User: The target is the Mei2-like C-terminal RNA recognition motif domain-containing protein of Perkinsus olseni, possibly just one domain of it.

Target sequence: MSPIALQTPVAAEIGPTPRGGVTTWMMRNVPSRYTQGELMQEISLAGFEGRFDFFYLPLDRVSMANAGNCFINFTTAEDASEFFDFFAGRVLGRFGSRKVVEVVPAAIQGLPI

Starting antibody Fv, with heavy (H:) and light (L:) chains each numbered sequentially: VH: EVKLHQSGAELVNPGASVKISCKAPGYDLTFYFIEWVKQRPGHGLEWIGEILLLNGETNYNEKFKDKATFTADTSSNTAYMQLSSLTSDDSAVYYCAKNGFIYWGQGTTVTVSS VL: DIELTQSPSSMYASLGERVTITCKASQDIDDKLNWFQQKPGKSPKTLIYHAEYLNDGVPSRFSGSGSGQDYSLIISSLEFEDMGIYYCLQSYDYPYTFGGGTKLELK

A model of the two together, with the target as the first chain:
Amino acid sequence: MSPIALQTPVAAEIGPTPRGGVTTWMMRNVPSRYTQGELMQEISLAGFEGRFDFFYLPLDRVSMANAGNCFINFTTAEDASEFFDFFAGRVLGRFGSRKVVEVVPAAIQGLPI
Amino acid sequence: EVKLHQSGAELVNPGASVKISCKAPGYDLTFYFIEWVKQRPGHGLEWIGEILLLNGETNYNEKFKDKATFTADTSSNTAYMQLSSLTSDDSAVYYCAKNGFIYWGQGTTVTVSS
Amino acid sequence: DIELTQSPSSMYASLGERVTITCKASQDIDDKLNWFQQKPGKSPKTLIYHAEYLNDGVPSRFSGSGSGQDYSLIISSLEFEDMGIYYCLQSYDYPYTFGGGTKLELK
Repeated sequence: MSPIALQTPVAAEIGPTPRGGVTTWMMRNVPSRYTQGELMQEISLAGFEGRFDFFYLPLDRVSMANAGNCFINFTTAEDASEFFDFFAGRVLGRFGSRKVVEVVPAAIQGLPI
Repeated sequence: EVKLHQSGAELVNPGASVKISCKAPGYDLTFYFIEWVKQRPGHGLEWIGEILLLNGETNYNEKFKDKATFTADTSSNTAYMQLSSLTSDDSAVYYCAKNGFIYWGQGTTVTVSS
Repeated sequence: DIELTQSPSSMYASLGERVTITCKASQDIDDKLNWFQQKPGKSPKTLIYHAEYLNDGVPSRFSGSGSGQDYSLIISSLEFEDMGIYYCLQSYDYPYTFGGGTKLELK
């Protein structure tokens, strides 16, 4: 599974992320049975299709299941804010999982690494 | 923005029950735990428990399991907490919260007359 | 139950002063700690989630730090509007528990 198209990131903000300034999230506690395609589809069907330009769900090299964290970059801070409101604290829809996902700012902001 | 709306203040007699509602107009609560929190003057904040609207799964603080009962109605997109056998110790402000305590309701004041 | 011990329980501080409030957990809570501000008659307002991340709409003078058992909320330069009571919460394990609160008053 390869990273999505590359673009040079803009200069990072200094200090805590300002209100409405986050565009790149890390989603944590992703159920291990999700594939990248399944997770992208769920996010797209939730209304975010066409609103993010980078998505990566890394595999754990030992188990070959996803590593529990995905990275997603939105084209606008407004879309990123809507993603947070929708996914932070949410139980995802597949596999009967009861894991509550977390959404935190990624260490590197902007498309792509 | 997500806004939680709770039912209004209650003035009730000892021994009665009260049922508090928590809604989020415009936002589907089905896939979220709703947290319930008690605040008495001088006693800070206490977690009562939570309910997942999707399947009715509940987790109670043991201290409150004989006092509070959570229910949910996914068709009306509403979570409820019922408090039973009210005493003066139950006089408090009760809050609901969502998304891991990111969003809070406005609070519902329950006053148990003495 | 995981006990959260906040320090101090109350304090006075001057405008522009750097304020630090601490929250010590009775065990490692893996950064699953939130900070809240509560003003009289209002519901709690979430300042920091997951130990260090600033909630939307919170002024940048607020920050969170720490790991393991030891966490801090820092106000870099106190403003008049920062008066209120500050609480920490752990959501690592049931039952979820709050700290006892820190009342912050201006001199």

Model: All structures and outcomes here are model predictions rather than experimental measurements.

User: What happens in the first trial, H:F31Q/H:N99E?

Model: The modelled interaction gets far weaker, and the variant has no reliable placement on the target. In the starting design, H:Phe31 in CDR-H1 rests against target Arg90 and shares a backbone hydrogen bond with Val91. H:Asn99 in CDR-H3 hydrogen-bonds to the backbone of Asp85 and Ala88. A longer, negative glutamate may fit badly near Asp85, but the two edits cannot be separated.

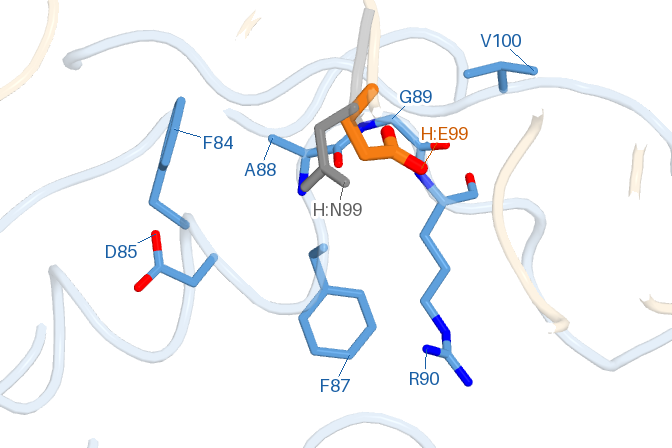
H:N99E laid onto the starting pose near Asp85 and Ala88, with the old side chain gray, the new one orange and target residues blue. Each close-up shows one of several predicted models, with close polar atoms joined by dashes; only those that persist from model to model count as bonds in the text.

User: What about L:Y53M, in CDR-L2?

Model: Computed binding goes down, so the starting design remains the current lead. L:Tyr53 lies across Val104 and Pro105, whereas methionine reaches only Pro105. H:Tyr32 gains contact with Phe86, but L:Tyr49 loses Val104 and L:His50 loses its hydrogen bond to Glu102. A broad ring probably covers this strand better than a flexible chain.

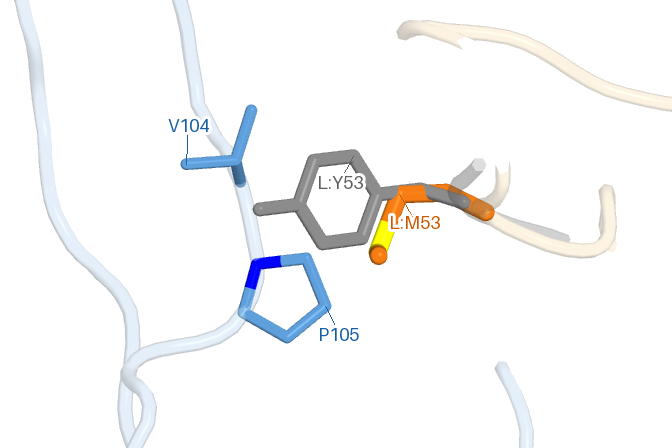
L:Y53M beside target Val104 and Pro105.

User: How does H:L52N/L:L54I fare?

Model: It is a far poorer predicted binder, with no dependable binding arrangement. Before the edits, H:Leu52 in CDR-H2 sits against Val91, while L:Leu54 in CDR-L2 only grazes Pro16. Replacing a hydrophobic partner of Val91 with a polar amide is a plausible cause, though the light-chain edit could also contribute.

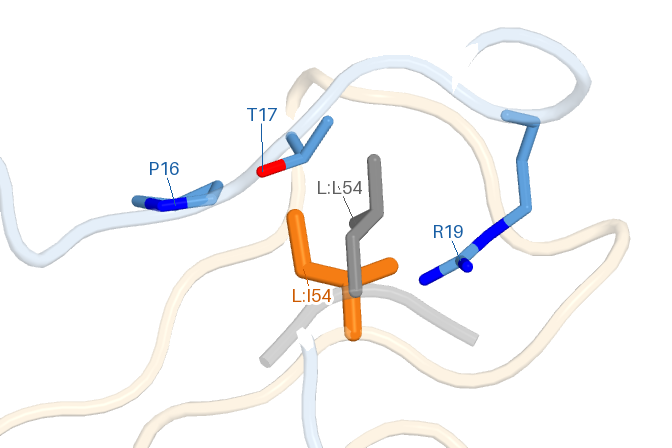
L:L54I near target Pro16, Thr17 and Arg19.

User: And H:F33L, in CDR-H1?

Model: This edit is disfavored by the calculation. Leucine touches target Val100 just as phenylalanine does, and elsewhere H:Tyr32 meets Phe86 while H:Tyr103 and L:Asn55 gain hydrogen bonds to Arg19. The contacts don't explain the decline, although the larger ring may fill the space better.

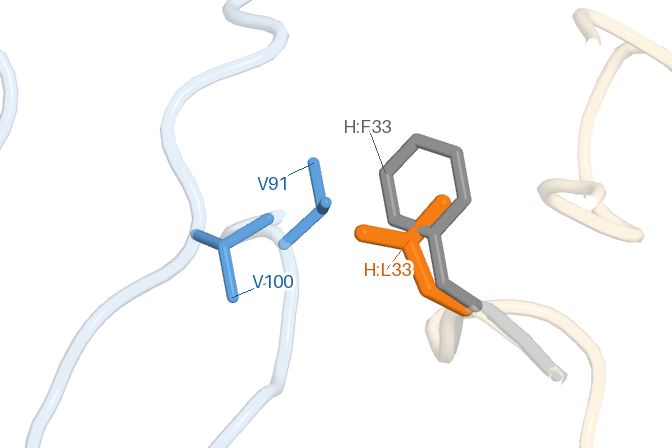
H:F33L beside target Val91 and Val100.

User: What does H:N99S do?

Model: The modelled interaction gets stronger, and this variant becomes the current lead. Serine keeps the hydrogen bond to the Ala88 backbone, while giving up asparagine's bond to the Asp85 backbone and its packing against Ala88. Improving despite those losses suggests a tight spot that suits a small polar side chain. That would also fit the earlier result with glutamate.

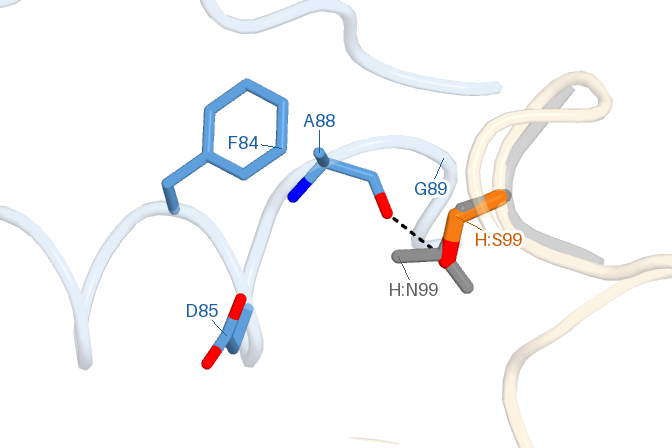
H:N99S near target Asp85 and Ala88.

User: With serine in place, what about L:P95T, in CDR-L3?

Model: It comes out behind the current lead in the prediction. Neither proline nor threonine touches the target consistently, so the contacts offer no explanation. Proline restricts the backbone and may help hold the loop in shape.

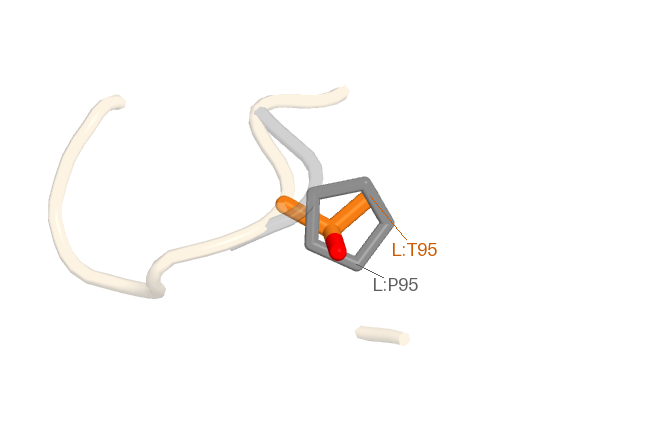
L:P95T, with no target residue close enough to be drawn.

User: How about H:G100L, in CDR-H3?

Model: Computed binding goes up, and the edit joins H:N99S in the current lead. Glycine has no side chain and makes no lasting contact, while leucine reaches target Val100 and Glu102. It probably fills an empty space, placing nonpolar surface against the valine and the carbon stem of the glutamate.

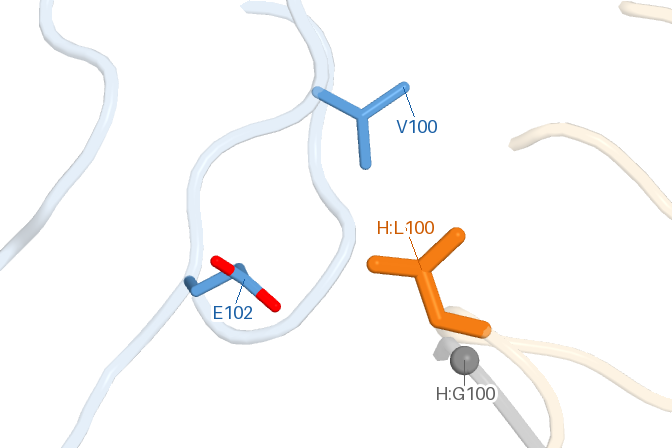
H:G100L beside target Val100 and Glu102.

User: What comes of H:E57D/L:Y96W?

Model: Predicted binding stays about level, so neither edit is kept. In CDR-H2, the shorter aspartate preserves the salt bridge that H:Glu57 makes with Arg98 but no longer lies against that residue. Position L:96 in CDR-L3 has no stable target contact with either ring. L:Tyr49 also loses a hydrogen bond to the Val103 backbone, at no evident net cost.

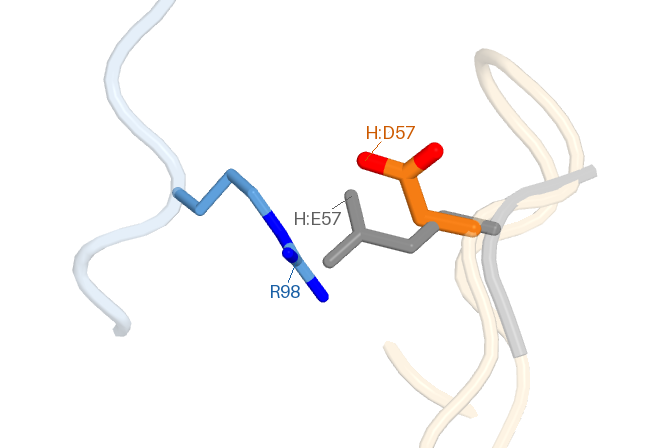
H:E57D beside target Arg98.

User: And H:Y32A, in CDR-H1?

Model: The variant falls far behind in the prediction. H:Tyr32 covers Gly89 and Arg90, and hydrogen-bonds to Arg90 and the Phe86 backbone. Alanine merely brushes Arg90, and the light chain loses hydrogen bonds to the backbone of Val103 and Arg19. New contacts from H:Lys98 to the Asp85 backbone and from H:Ser99 to Ala88 do not compensate. Tyrosine seems to anchor this region by combining a flat ring with hydrogen bonding.

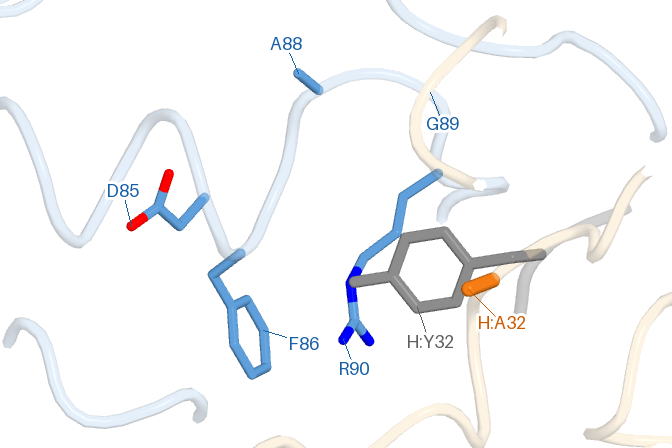
H:Y32A near target Phe86, Gly89 and Arg90.

User: What about its neighbor, with H:F31N?

Model: Computed binding is essentially unchanged, and the current lead keeps phenylalanine. Asparagine retains the contact with Arg90 and the backbone pairing with Val91, and adds hydrogen bonds to Arg90 and the Val91 backbone. These may offset the lost ring. Tolerance of an amide here points toward H:N99E as the problem in the first trial, although glutamine is never tested alone.

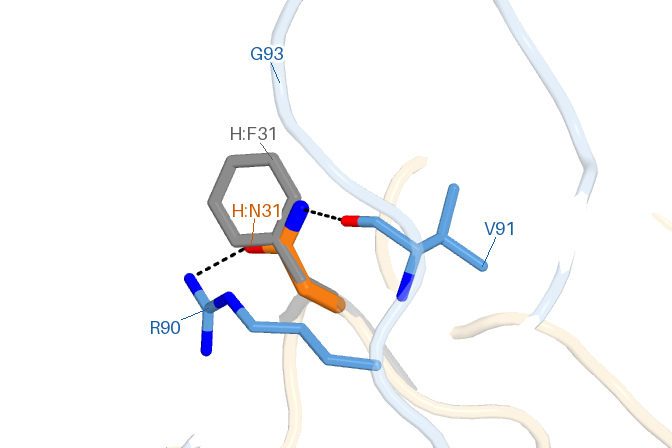
H:F31N beside target Arg90 and Val91.

User: How does the same residue do one position along, in H:Y32N?

Model: That makes a poorer predicted binder, though the drop is smaller than with alanine. Asparagine only skims Ala88, Gly89 and Arg90 and reproduces none of tyrosine's hydrogen bonds. L:Asp56 again loses its bond to the Arg19 backbone. Both replacements suggest that this position needs tyrosine's reach and bulk, which polarity alone cannot supply.

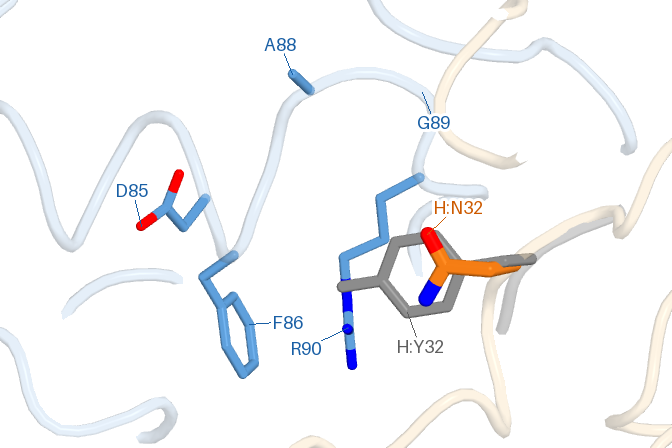
H:Y32N near target Ala88, Gly89 and Arg90.

User: What does H:E57D do by itself?

Model: It ties with the current lead in the prediction and is not adopted. Here aspartate both rests against Arg98 and forms the salt bridge, as glutamate does. Arginine's flexibility probably accommodates either length of acid.

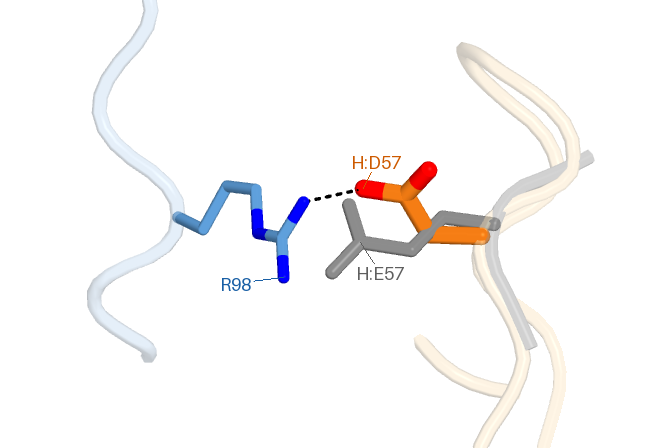
The single edit H:E57D beside target Arg98.

User: And H:Y103H, at the end of CDR-H3?

Model: The modelled interaction gets weaker. H:Tyr103 hydrogen-bonds to Asp85 on the target's helix, whereas histidine makes no persistent contact. It is likely too short to reach the carboxylate as the tyrosine hydroxyl does.

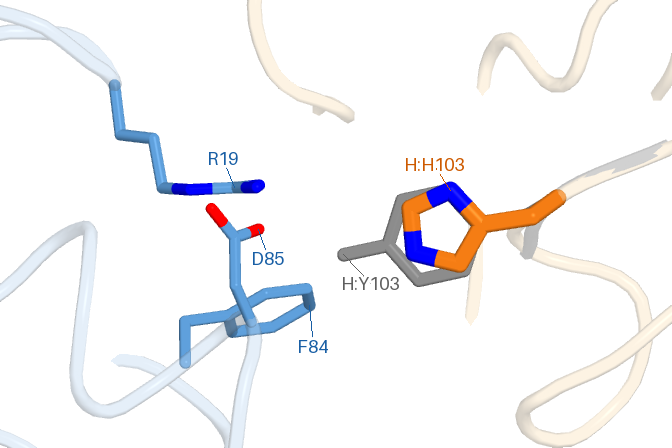
H:Y103H near target Arg19, Phe84 and Asp85.

User: What happens with L:Y94K, in CDR-L3?

Model: The calculation shows no real preference, so tyrosine stays. Neither side chain holds a contact with the target in this comparison, which may be why the added charge matters little. L:Tyr49 loses touch with Val104 without a noticeable penalty.

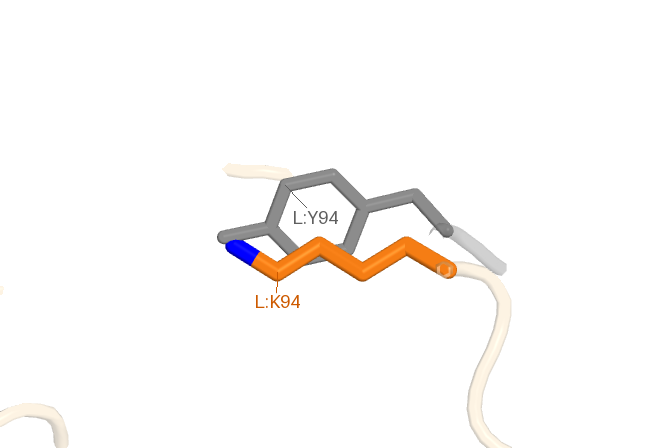
L:Y94K, with no target residue near enough to be shown.

User: How does H:L53Q/H:N55L, in CDR-H2, turn out?

Model: The pair is favored by the calculation, and both edits enter the current lead. H:Asn55 only grazes Arg98, but leucine settles against Gly96 and Arg98. Position H:53 has no regular target contact before or after. Elsewhere, H:Tyr27 meets Asp85, H:Leu54 meets Val91 and L:Tyr94 gains a hydrogen bond to Arg98. The new leucine plausibly helps by covering the target loop, but glutamine could contribute through the shape of CDR-H2, and neither edit is tested alone.

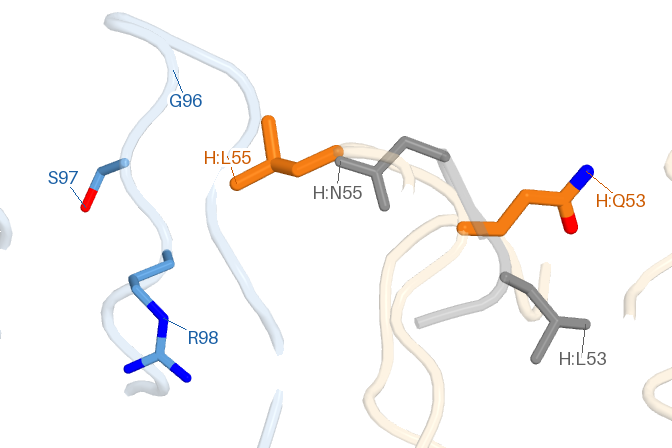
H:L53Q/H:N55L near target Gly96, Ser97 and Arg98.

User: Which design is best overall?

Model: The one carrying H:L53Q/H:N55L/H:N99S/H:G100L, with the light chain unchanged. It is a far better predicted binder than the starting design, and its interface is modelled with confidence.

Its sequence is: VH: EVKLHQSGAELVNPGASVKISCKAPGYDLTFYFIEWVKQRPGHGLEWIGEILQLLGETNYNEKFKDKATFTADTSSNTAYMQLSSLTSDDSAVYYCAKSLFIYWGQGTTVTVSS VL: DIELTQSPSSMYASLGERVTITCKASQDIDDKLNWFQQKPGKSPKTLIYHAEYLNDGVPSRFSGSGSGQDYSLIISSLEFEDMGIYYCLQSYDYPYTFGGGTKLELK

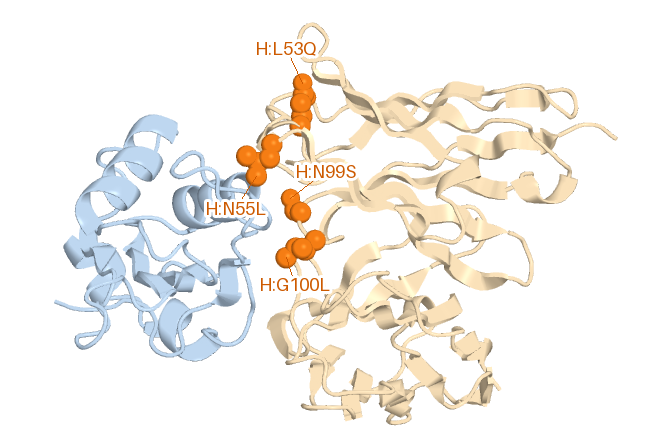
The whole final complex, with the target pale blue, the binder pale orange and side chains that differ from the start as orange spheres.

User: What does this target want from a binder?

Model: The predictions favor aromatic and hydrophobic coverage, supported by well-placed polar groups. The clearest anchor is tyrosine at H:32, against Phe86, Gly89 and Arg90. Tyrosine is also preferred at H:103, reaching Asp85, and at L:53, over Val104 and Pro105, while phenylalanine suits H:33 beside Val91 and Val100.

In CDR-H3, the calculation favors a small serine at H:99 by the Ala88 backbone, followed by leucine at H:100 against Val100 and Glu102. Leucines at H:52 by Val91 and H:55 by Gly96 and Arg98 also look useful, though that evidence comes from paired edits. Either acid at H:57 can partner Arg98, and H:31 accepts phenylalanine or asparagine, both keeping the backbone pairing with Val91. The final model also pairs L:Lys32 with Glu102 and L:Asp56 with Arg19, but no trial edits those positions.

The predictions argue against replacing the rings at H:32, H:33, H:103 and L:53 with smaller or more flexible side chains, and against swapping L:Pro95 for threonine, even though it makes no steady contact. With less certainty, they also discourage a long acid at H:99 and a polar residue at H:52.